Designing a minibinder against a sulfatase-modifying factor enzyme-like protein

The target is a sulfatase-modifying factor enzyme-like domain-containing protein from Candidatus Lambdaproteobacteria, possibly just one domain of it.

Target sequence: MKFWGLWFSGCWVCLSGIALGAEGVKIDPALSGPEYAQIKPFVIDKTEVTLGELIHYRQANKFKLVPDYQHKFPSDLSMPANLVDWFEAAAYCRTLGKRLPTRQEWELAAGVNRTYPWGEAPLDGTRANLCDKNCKTPWSLWRISDGYERQAPVGSYPLGATPEGLLDMAGNLWEWTATKVDGTWLAYKDKDQDRDDFMAEVIIKGGSYGSNPEQLKNKEFAKSPTNFQASHVGFRCVGEVQ

Its site is mostly loops, offering aromatic side chains such as Phe73, Phe198 and Phe228 alongside acids such as Asp85 and Asp192. The binder has 66 residues and meets it with two helices and adjoining loops.

Starting binder: MISKKELEEEEKKIIEEIAKDQAKRARRVYKKKGASPEEIEKKANKIAKFIIENNLFDEELKKEFL

Backbone model:
Amino acid sequence: MKFWGLWFSGCWVCLSGIALGAEGVKIDPALSGPEYAQIKPFVIDKTEVTLGELIHYRQANKFKLVPDYQHKFPSDLSMPANLVDWFEAAAYCRTLGKRLPTRQEWELAAGVNRTYPWGEAPLDGTRANLCDKNCKTPWSLWRISDGYERQAPVGSYPLGATPEGLLDMAGNLWEWTATKVDGTWLAYKDKDQDRDDFMAEVIIKGGSYGSNPEQLKNKEFAKSPTNFQASHVGFRCVGEVQ
Amino acid sequence: MISKKELEEEEKKIIEEIAKDQAKRARRVYKKKGASPEEIEKKANKIAKFIIENNLFDEELKKEFL
Repeated sequence: MKFWGLWFSGCWVCLSGIALGAEGVKIDPALSGPEYAQIKPFVIDKTEVTLGELIHYRQANKFKLVPDYQHKFPSDLSMPANLVDWFEAAAYCRTLGKRLPTRQEWELAAGVNRTYPWGEAPLDGTRANLCDKNCKTPWSLWRISDGYERQAPVGSYPLGATPEGLLDMAGNLWEWTATKVDGTWLAYKDKDQDRDDFMAEVIIKGGSYGSNPEQLKNKEFAKSPTNFQASHVGFRCVGEVQ
Repeated sequence: MISKKELEEEEKKIIEEIAKDQAKRARRVYKKKGASPEEIEKKANKIAKFIIENNLFDEELKKEFL
């Protein structure tokens, strides 16, 4: 049993059931109130997509929507993927059978009946990676950790989790949604690199390490052009309930 | 091992490469739309400048583009 156990462990690595990577949380919008009952249940990723996951995707796929710049100097593979425009983020999710959340889905996941993802408790540095108006955030948010953190490894703030276990919904990076500023859905299509609306403005959610406390509230949002590869914007995926 | 200074310089180079690539994308798109050569360059340069300035972070820009 001792040595062949390694072999059955190797065969059990082939159990894609373990690799189903249910890093997602099921959200049932009806539980947030009757006004949300028409919205289909969905599964949302527990964390932002990591640098390591994005690097793996780029290596496994020959089709790239944007140049692979951020992997020239990866620091920590558990850091959230950044410098990713809307099109690559959507393409990434699609290769997993997923998509970007709508604004409404993102807000339902963070909690439409809560001020913050964790509830009403005051915001502090134990719950979210943020910077208030008094922080000494440098002109560059690209500073490496030497006792300072800009972005943090995903899941570094467990006290900021939603009751359902979603991490970093407030702070760390702003997150892409598929909701345009006019409230309509922006669909991803193959070969979107040069589409006429390559600068469409979409809603981003959650705030970043450079955000003030007001921007971290669940209902707050900003907007970004879809082609903006930004150091402070990342994403997470949603999928259908199986 | 990469020093903090080396990382900052490489991130800056990466952002400049991104700005160049997005400007190339803009030139292709606006050329397809029939824009004049002058308008193509104006649009491409505006996009490149936006990417550089908003990634070399300025706190006053957070609300509109964050």

All structures and binding effects here are computed, and none has been measured. Each candidate is compared with the parent, the best design so far.

1. What do I2M, E10K and F57L do together? Binder Ile2 and Glu10 rest against target Phe73, and binder Phe57 against target Trp139. Predicted affinity falls. Lys10 still reaches Phe73, but Met2 and Leu57 have no lasting contact, so lost hydrophobic packing may be the cost.

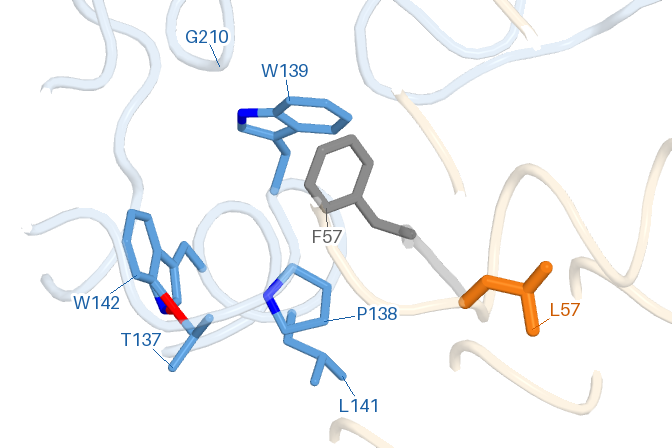
F57L near target Pro138 and Trp139, with the old side chain gray, the new one orange and target residues blue. Here and below, any dashes link polar atoms that lie close in one sampled model; the description keeps to bonds found in a majority of the models.

2. What about E10V alone, where the binder's glutamate lies against target Phe73? Predicted affinity is about the same, and the parent stays. Valine also touches the ring, suggesting that this contact needs no charge.

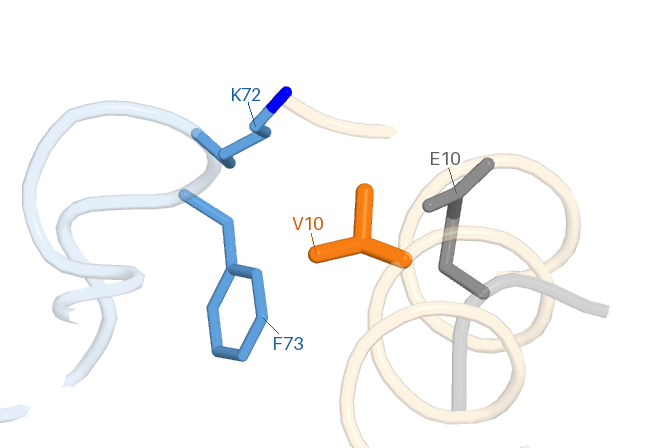
E10V beside target Lys72 and Phe73.

3. How do Q22N, A26V and E38K fare? Binder Gln22 hydrogen-bonds to target Asn227 and Gln229, binder Ala26 touches target Phe198, and binder Glu38 has no stable partner. Predicted affinity is lower. Asn22 keeps both hydrogen-bond partners, Val26 adds target Met199, and Lys38 stays free. The binder shifts, however, and its Ile2 and Glu10 leave target Phe73, which may outweigh the gains.

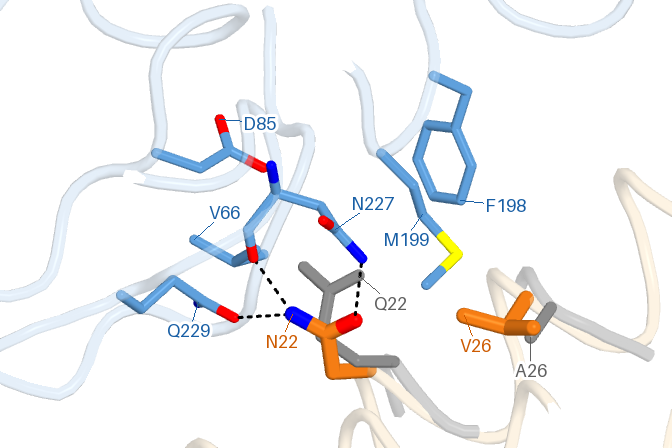
Q22N and A26V with target Phe198, Met199, Asn227 and Gln229.

4. Suppose the replacements are Q22K, A26T and L56F? Binder Gln22 and Ala26 hold the contacts just described, while Leu56 has none that persists. Predicted affinity falls steeply. Lys22 forms a salt bridge with target Asp85 but gives up Asn227, Thr26 stays on target Phe198, and Phe56 grazes target Pro138 and Trp139. The binder moves and its Tyr30 loses Phe198, so the new salt bridge apparently cannot offset the disruption.

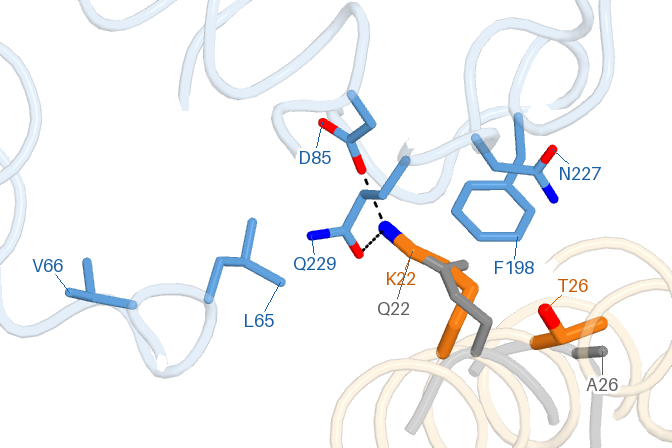
Q22K and A26T with target Asp85, Phe198, Asn227 and Gln229.

5. What follows from E11R, E17D and K32Y? Binder Glu11 forms a salt bridge with target Arg150, binder Glu17 brushes target Lys72, and binder Lys32 has no regular partner. Predicted affinity is far lower, and no reliable binding arrangement emerges. Repulsion between the new arginine and Arg150 is plausible, though the other replacements may contribute.

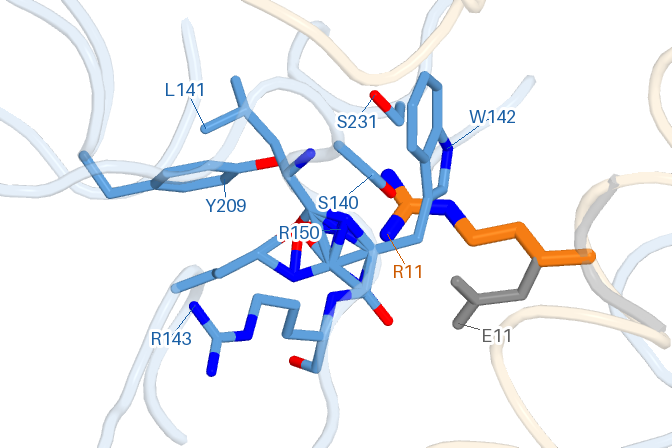
E11R laid onto the parent's pose, near target Ser140, Arg143 and Arg150.

6. Where do D21N, D58S and L61N take us? Binder Asp21 only skims target Pro67, and binder Asp58 and Leu61 make no consistent contact. Predicted affinity rises, and this candidate becomes the parent. Asn21 lightly touches target Leu65 and Pro67, Asn61 brushes target His232, and Ser58 has no firm partner. As the binder resettles, its Arg25 gains a salt bridge with target Asp194. Shedding negative charge may help at a site bearing several acids, but no single replacement can take the credit.

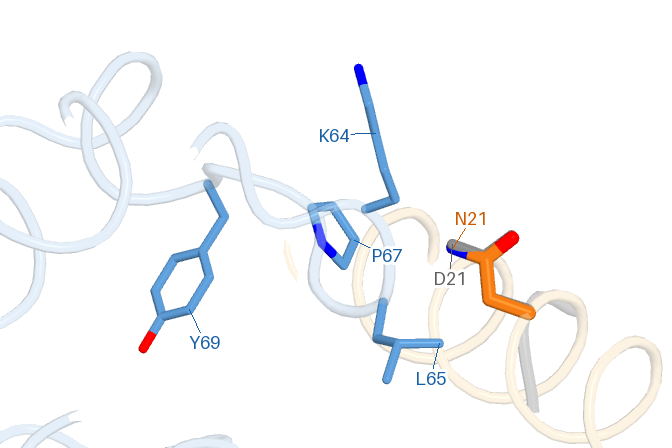
D21N near target Lys64, Leu65 and Pro67.

7. What does A26V do by itself, where the binder's alanine touches target Phe198? Predicted affinity is higher, making this the new parent. Val26 sits against target Met199 instead, and the binder shifts: its Lys4 pairs with target Asp146 and its Glu11 meets target Ser140, while the salt bridges to target Arg150 and Asp194 go. A slightly larger hydrophobic group probably seats the helix better. Candidate 3 also had this valine, so its companions or its different parent likely explain that result.

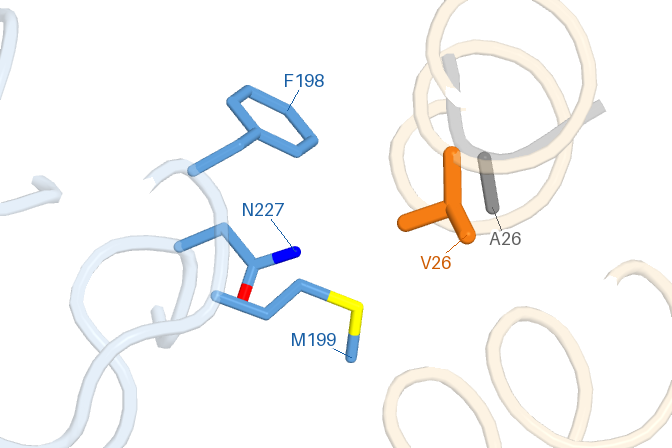
A26V with target Phe198, Met199 and Asn227.

8. How does the binder respond to L7V, Y30M and N54W? Its Leu7 nestles among target Phe73, Trp142 and Ile144, its Tyr30 lies on target Met199, and its Asn54 on target Phe228. Predicted affinity falls. Trp54 keeps Phe228 and adds target His232, but Val7 and Met30 retain only faint contact with Trp142 and Met199, respectively. Thinner packing at both ends of the first helix is a likely cause.

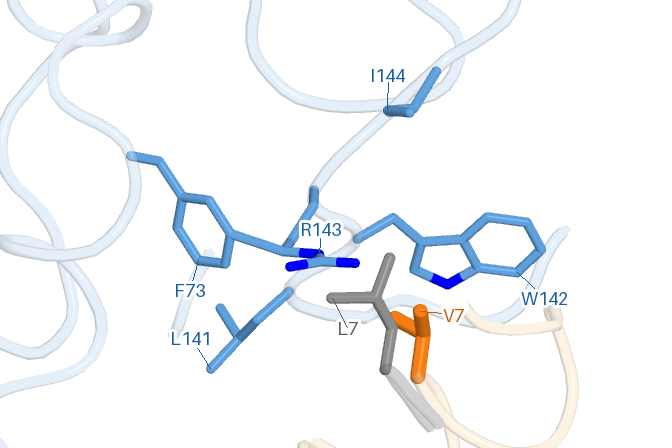
L7V with target Phe73, Trp142 and Ile144.

9. What comes of K4E, I18L and I47V? Binder Lys4 pairs with target Asp146, binder Ile18 fits against target Pro67, Leu83 and Gln229, and binder Ile47 meets target Asn227. Predicted affinity is much lower. Glu4 loses contact, Leu18 trades Gln229 for target Val66, and Val47 hardly reaches Asn227. Binder Arg25 also loses its salt bridge to target Asp192. Charge reversal and altered packing could both be responsible.

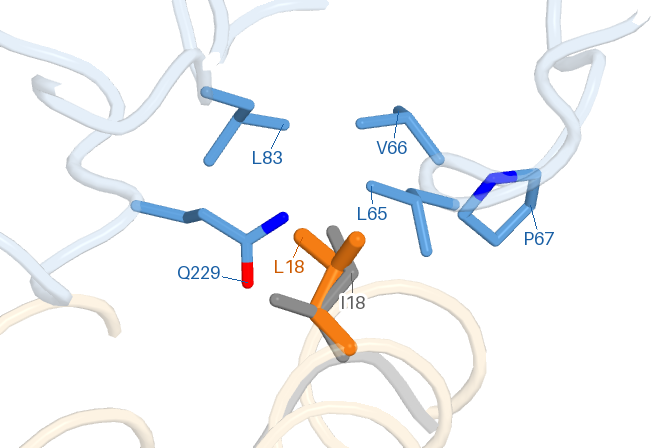
I18L among target Val66, Pro67, Leu83 and Gln229.

10. And if we make E11F, K20E and K62L? Binder Glu11 hydrogen-bonds to target Ser140 and the backbone of Leu141, while binder Lys20 and Lys62 have no settled contacts. Predicted affinity is essentially unchanged, so the parent stays. Phe11 joins target Phe73, Trp142 and Ile144, Glu20 remains free, and Leu62 grazes target Trp139. New hydrophobic packing may balance the lost polar contacts, which include the salt bridge from binder Lys4.

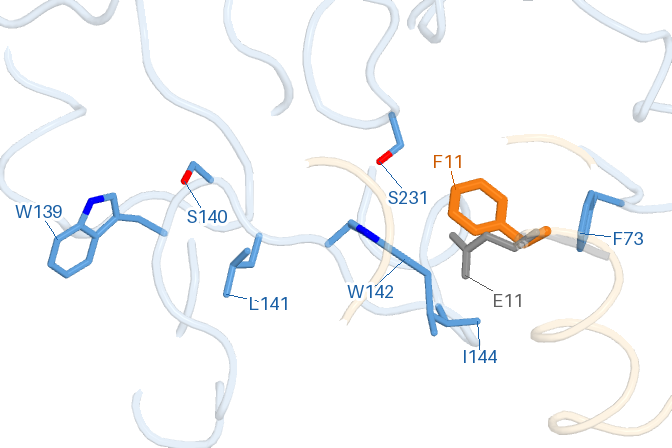
E11F with target Phe73, Ser140, Leu141, Trp142 and Ile144.

11. What is the effect of F65K, at a binder loop residue that just brushes target His232? Predicted affinity holds about level, and the parent is kept. Lys65 finds no lasting partner, so the ring probably contributed little. Elsewhere, binder Lys4 loses target Asp146 while binder Glu11 regains target Arg150.

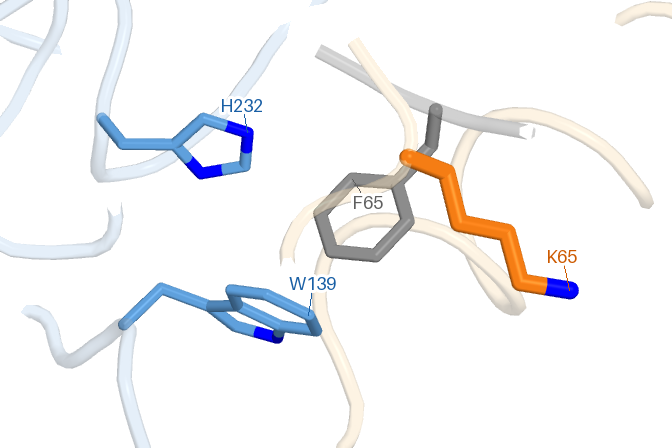
F65K near target Trp139 and His232.

12. How do V29I, K43V and N55Q compare? Binder Val29 touches target Asp192 and Phe198, and binder Lys43 target Met199. Binder Asn55 hydrogen-bonds to the backbone of target Gln229 and Ser231 and lies against Ala230. Predicted affinity falls sharply. Ile29 exchanges Asp192 for target Asp194, Val43 keeps Met199, and Gln55 keeps the hydrogen bonds but loses Ala230. The binder shifts, yet these modest contact changes do not explain so large a drop.

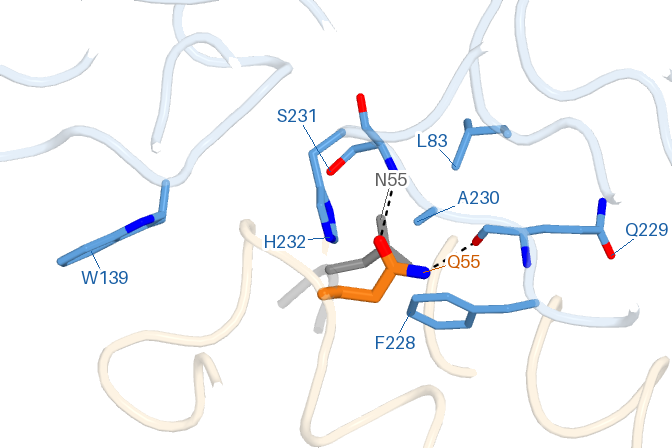
N55Q with target Gln229, Ala230 and Ser231.

13. What happens with R25Q alone? Binder Arg25 forms salt bridges with target Asp85 and Asp192 and leans on Phe198, although it also lies near the target's positively charged Arg195. Predicted affinity is far lower. Gln25 keeps only Phe198, and the binder moves. The attraction to the acids seems to matter much more than any repulsion from Arg195.

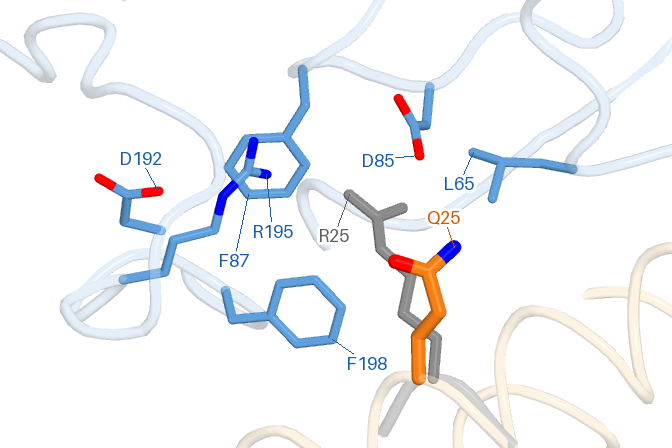
R25Q with target Asp85, Asp192, Arg195 and Phe198.

14. What if R25Q comes with E11R and F50W? Binder Arg25 holds those salt bridges, binder Glu11 bonds to target Ser140 and Leu141, and binder Phe50 rests on target Pro225 and Phe228. Predicted affinity falls a long way, and the binder cannot be placed with confidence. R25Q alone could account for a large drop. Arg11 appears in both candidates so far that lack a reliable placement, but neither its effect nor that of Trp50 is isolated.

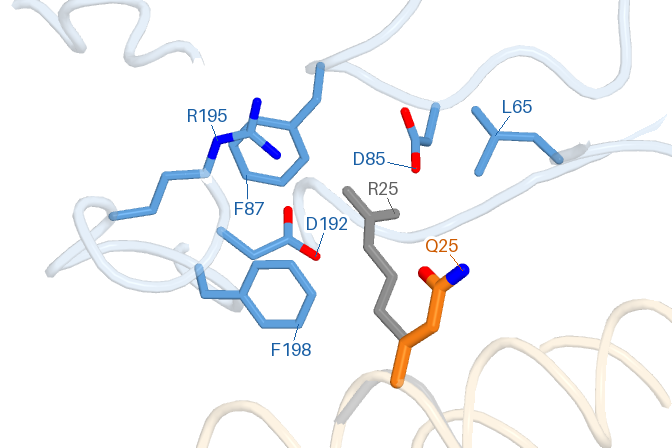
R25Q laid onto the parent's pose, near target Asp85, Asp192 and Phe198.

15. What should we expect from I2Y, V26L and F65M? Binder Ile2 touches target Phe73, binder Val26 target Met199, and binder Phe65 skims target His232. Predicted affinity is much lower. Tyr2 keeps Phe73, Leu26 spans target Phe198 and Met199, and Met65 makes no steady contact. Since position 65 tolerated lysine, the bulkier Tyr2 or Leu26 more likely causes the shift that pulls binder Leu7 off target Trp142.

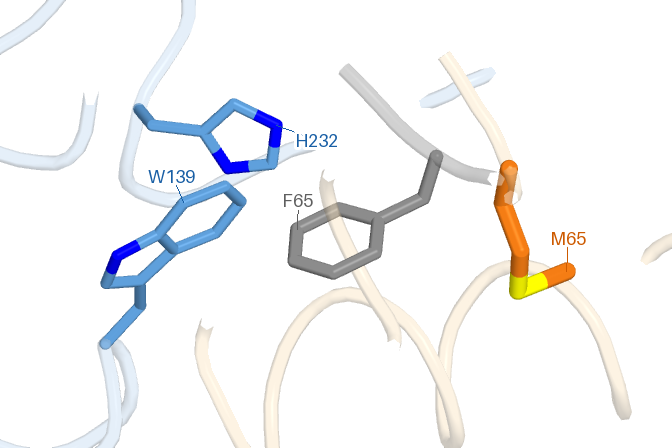
F65M near target Trp139 and His232.

16. What do I18V, Q22D and K33R bring? Binder Ile18 lies against target Pro67, Leu83 and Gln229. Binder Gln22 hydrogen-bonds to target Asp85, Asn227 and Gln229, and binder Lys33 to the backbone of target Arg195. Predicted affinity falls heavily, with no dependable model of the complex. Asp22 would put a negative charge near Asp85 and Val18 would fill less space, though neither is tested alone.

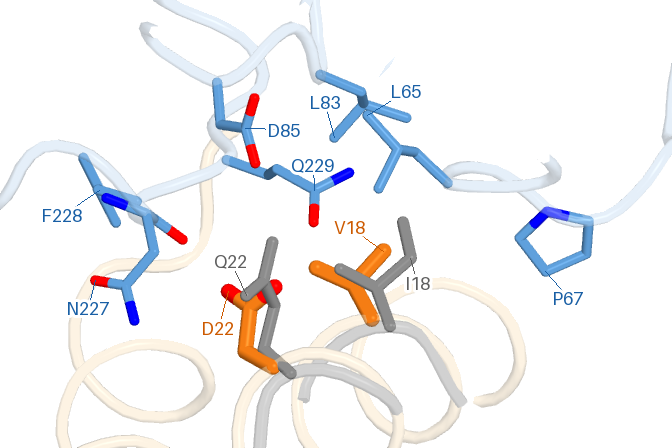
Q22D and I18V laid onto the parent's pose, near target Pro67, Leu83, Asp85 and Gln229.

The best design is candidate 7, carrying D21N, A26V, D58S and L61N. Its predicted affinity is far higher than the starting binder's, and its interface is modelled with confidence.

Final binder: MISKKELEEEEKKIIEEIAKNQAKRVRRVYKKKGASPEEIEKKANKIAKFIIENNLFSEENKKEFL

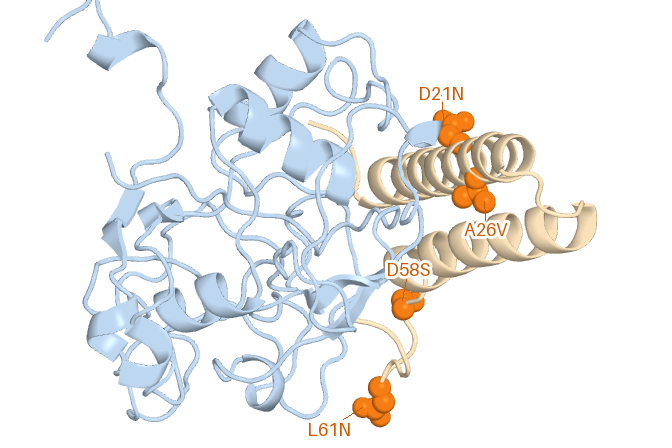
The final complex, with the target pale blue, the binder pale orange and side chains that differ from the start as orange spheres.

What, then, does this target want? The predictions most clearly favor arginine at binder position 25, reaching target Asp85 and Asp192, and a compact hydrophobic valine at 26, against target Met199. With less direct evidence, they favor keeping binder Gln22 and Asn55 as neutral hydrogen-bonding residues along target Asn227 to Ser231. They also favor hydrophobic packing from binder Leu7 at target Phe73 and Trp142, binder Ile18 at target Pro67 and Leu83, and binder Phe50 at target Phe228.

Binder Asn21, Ser58 and Asn61 are favored as a set, while positions 10 and 65 appear more forgiving. The predictions argue against removing the charge at binder position 25 and, more tentatively, against arginine at 11, a charged or shorter residue at 22, extra bulk beyond valine at 26, and smaller side chains at 7 and 18.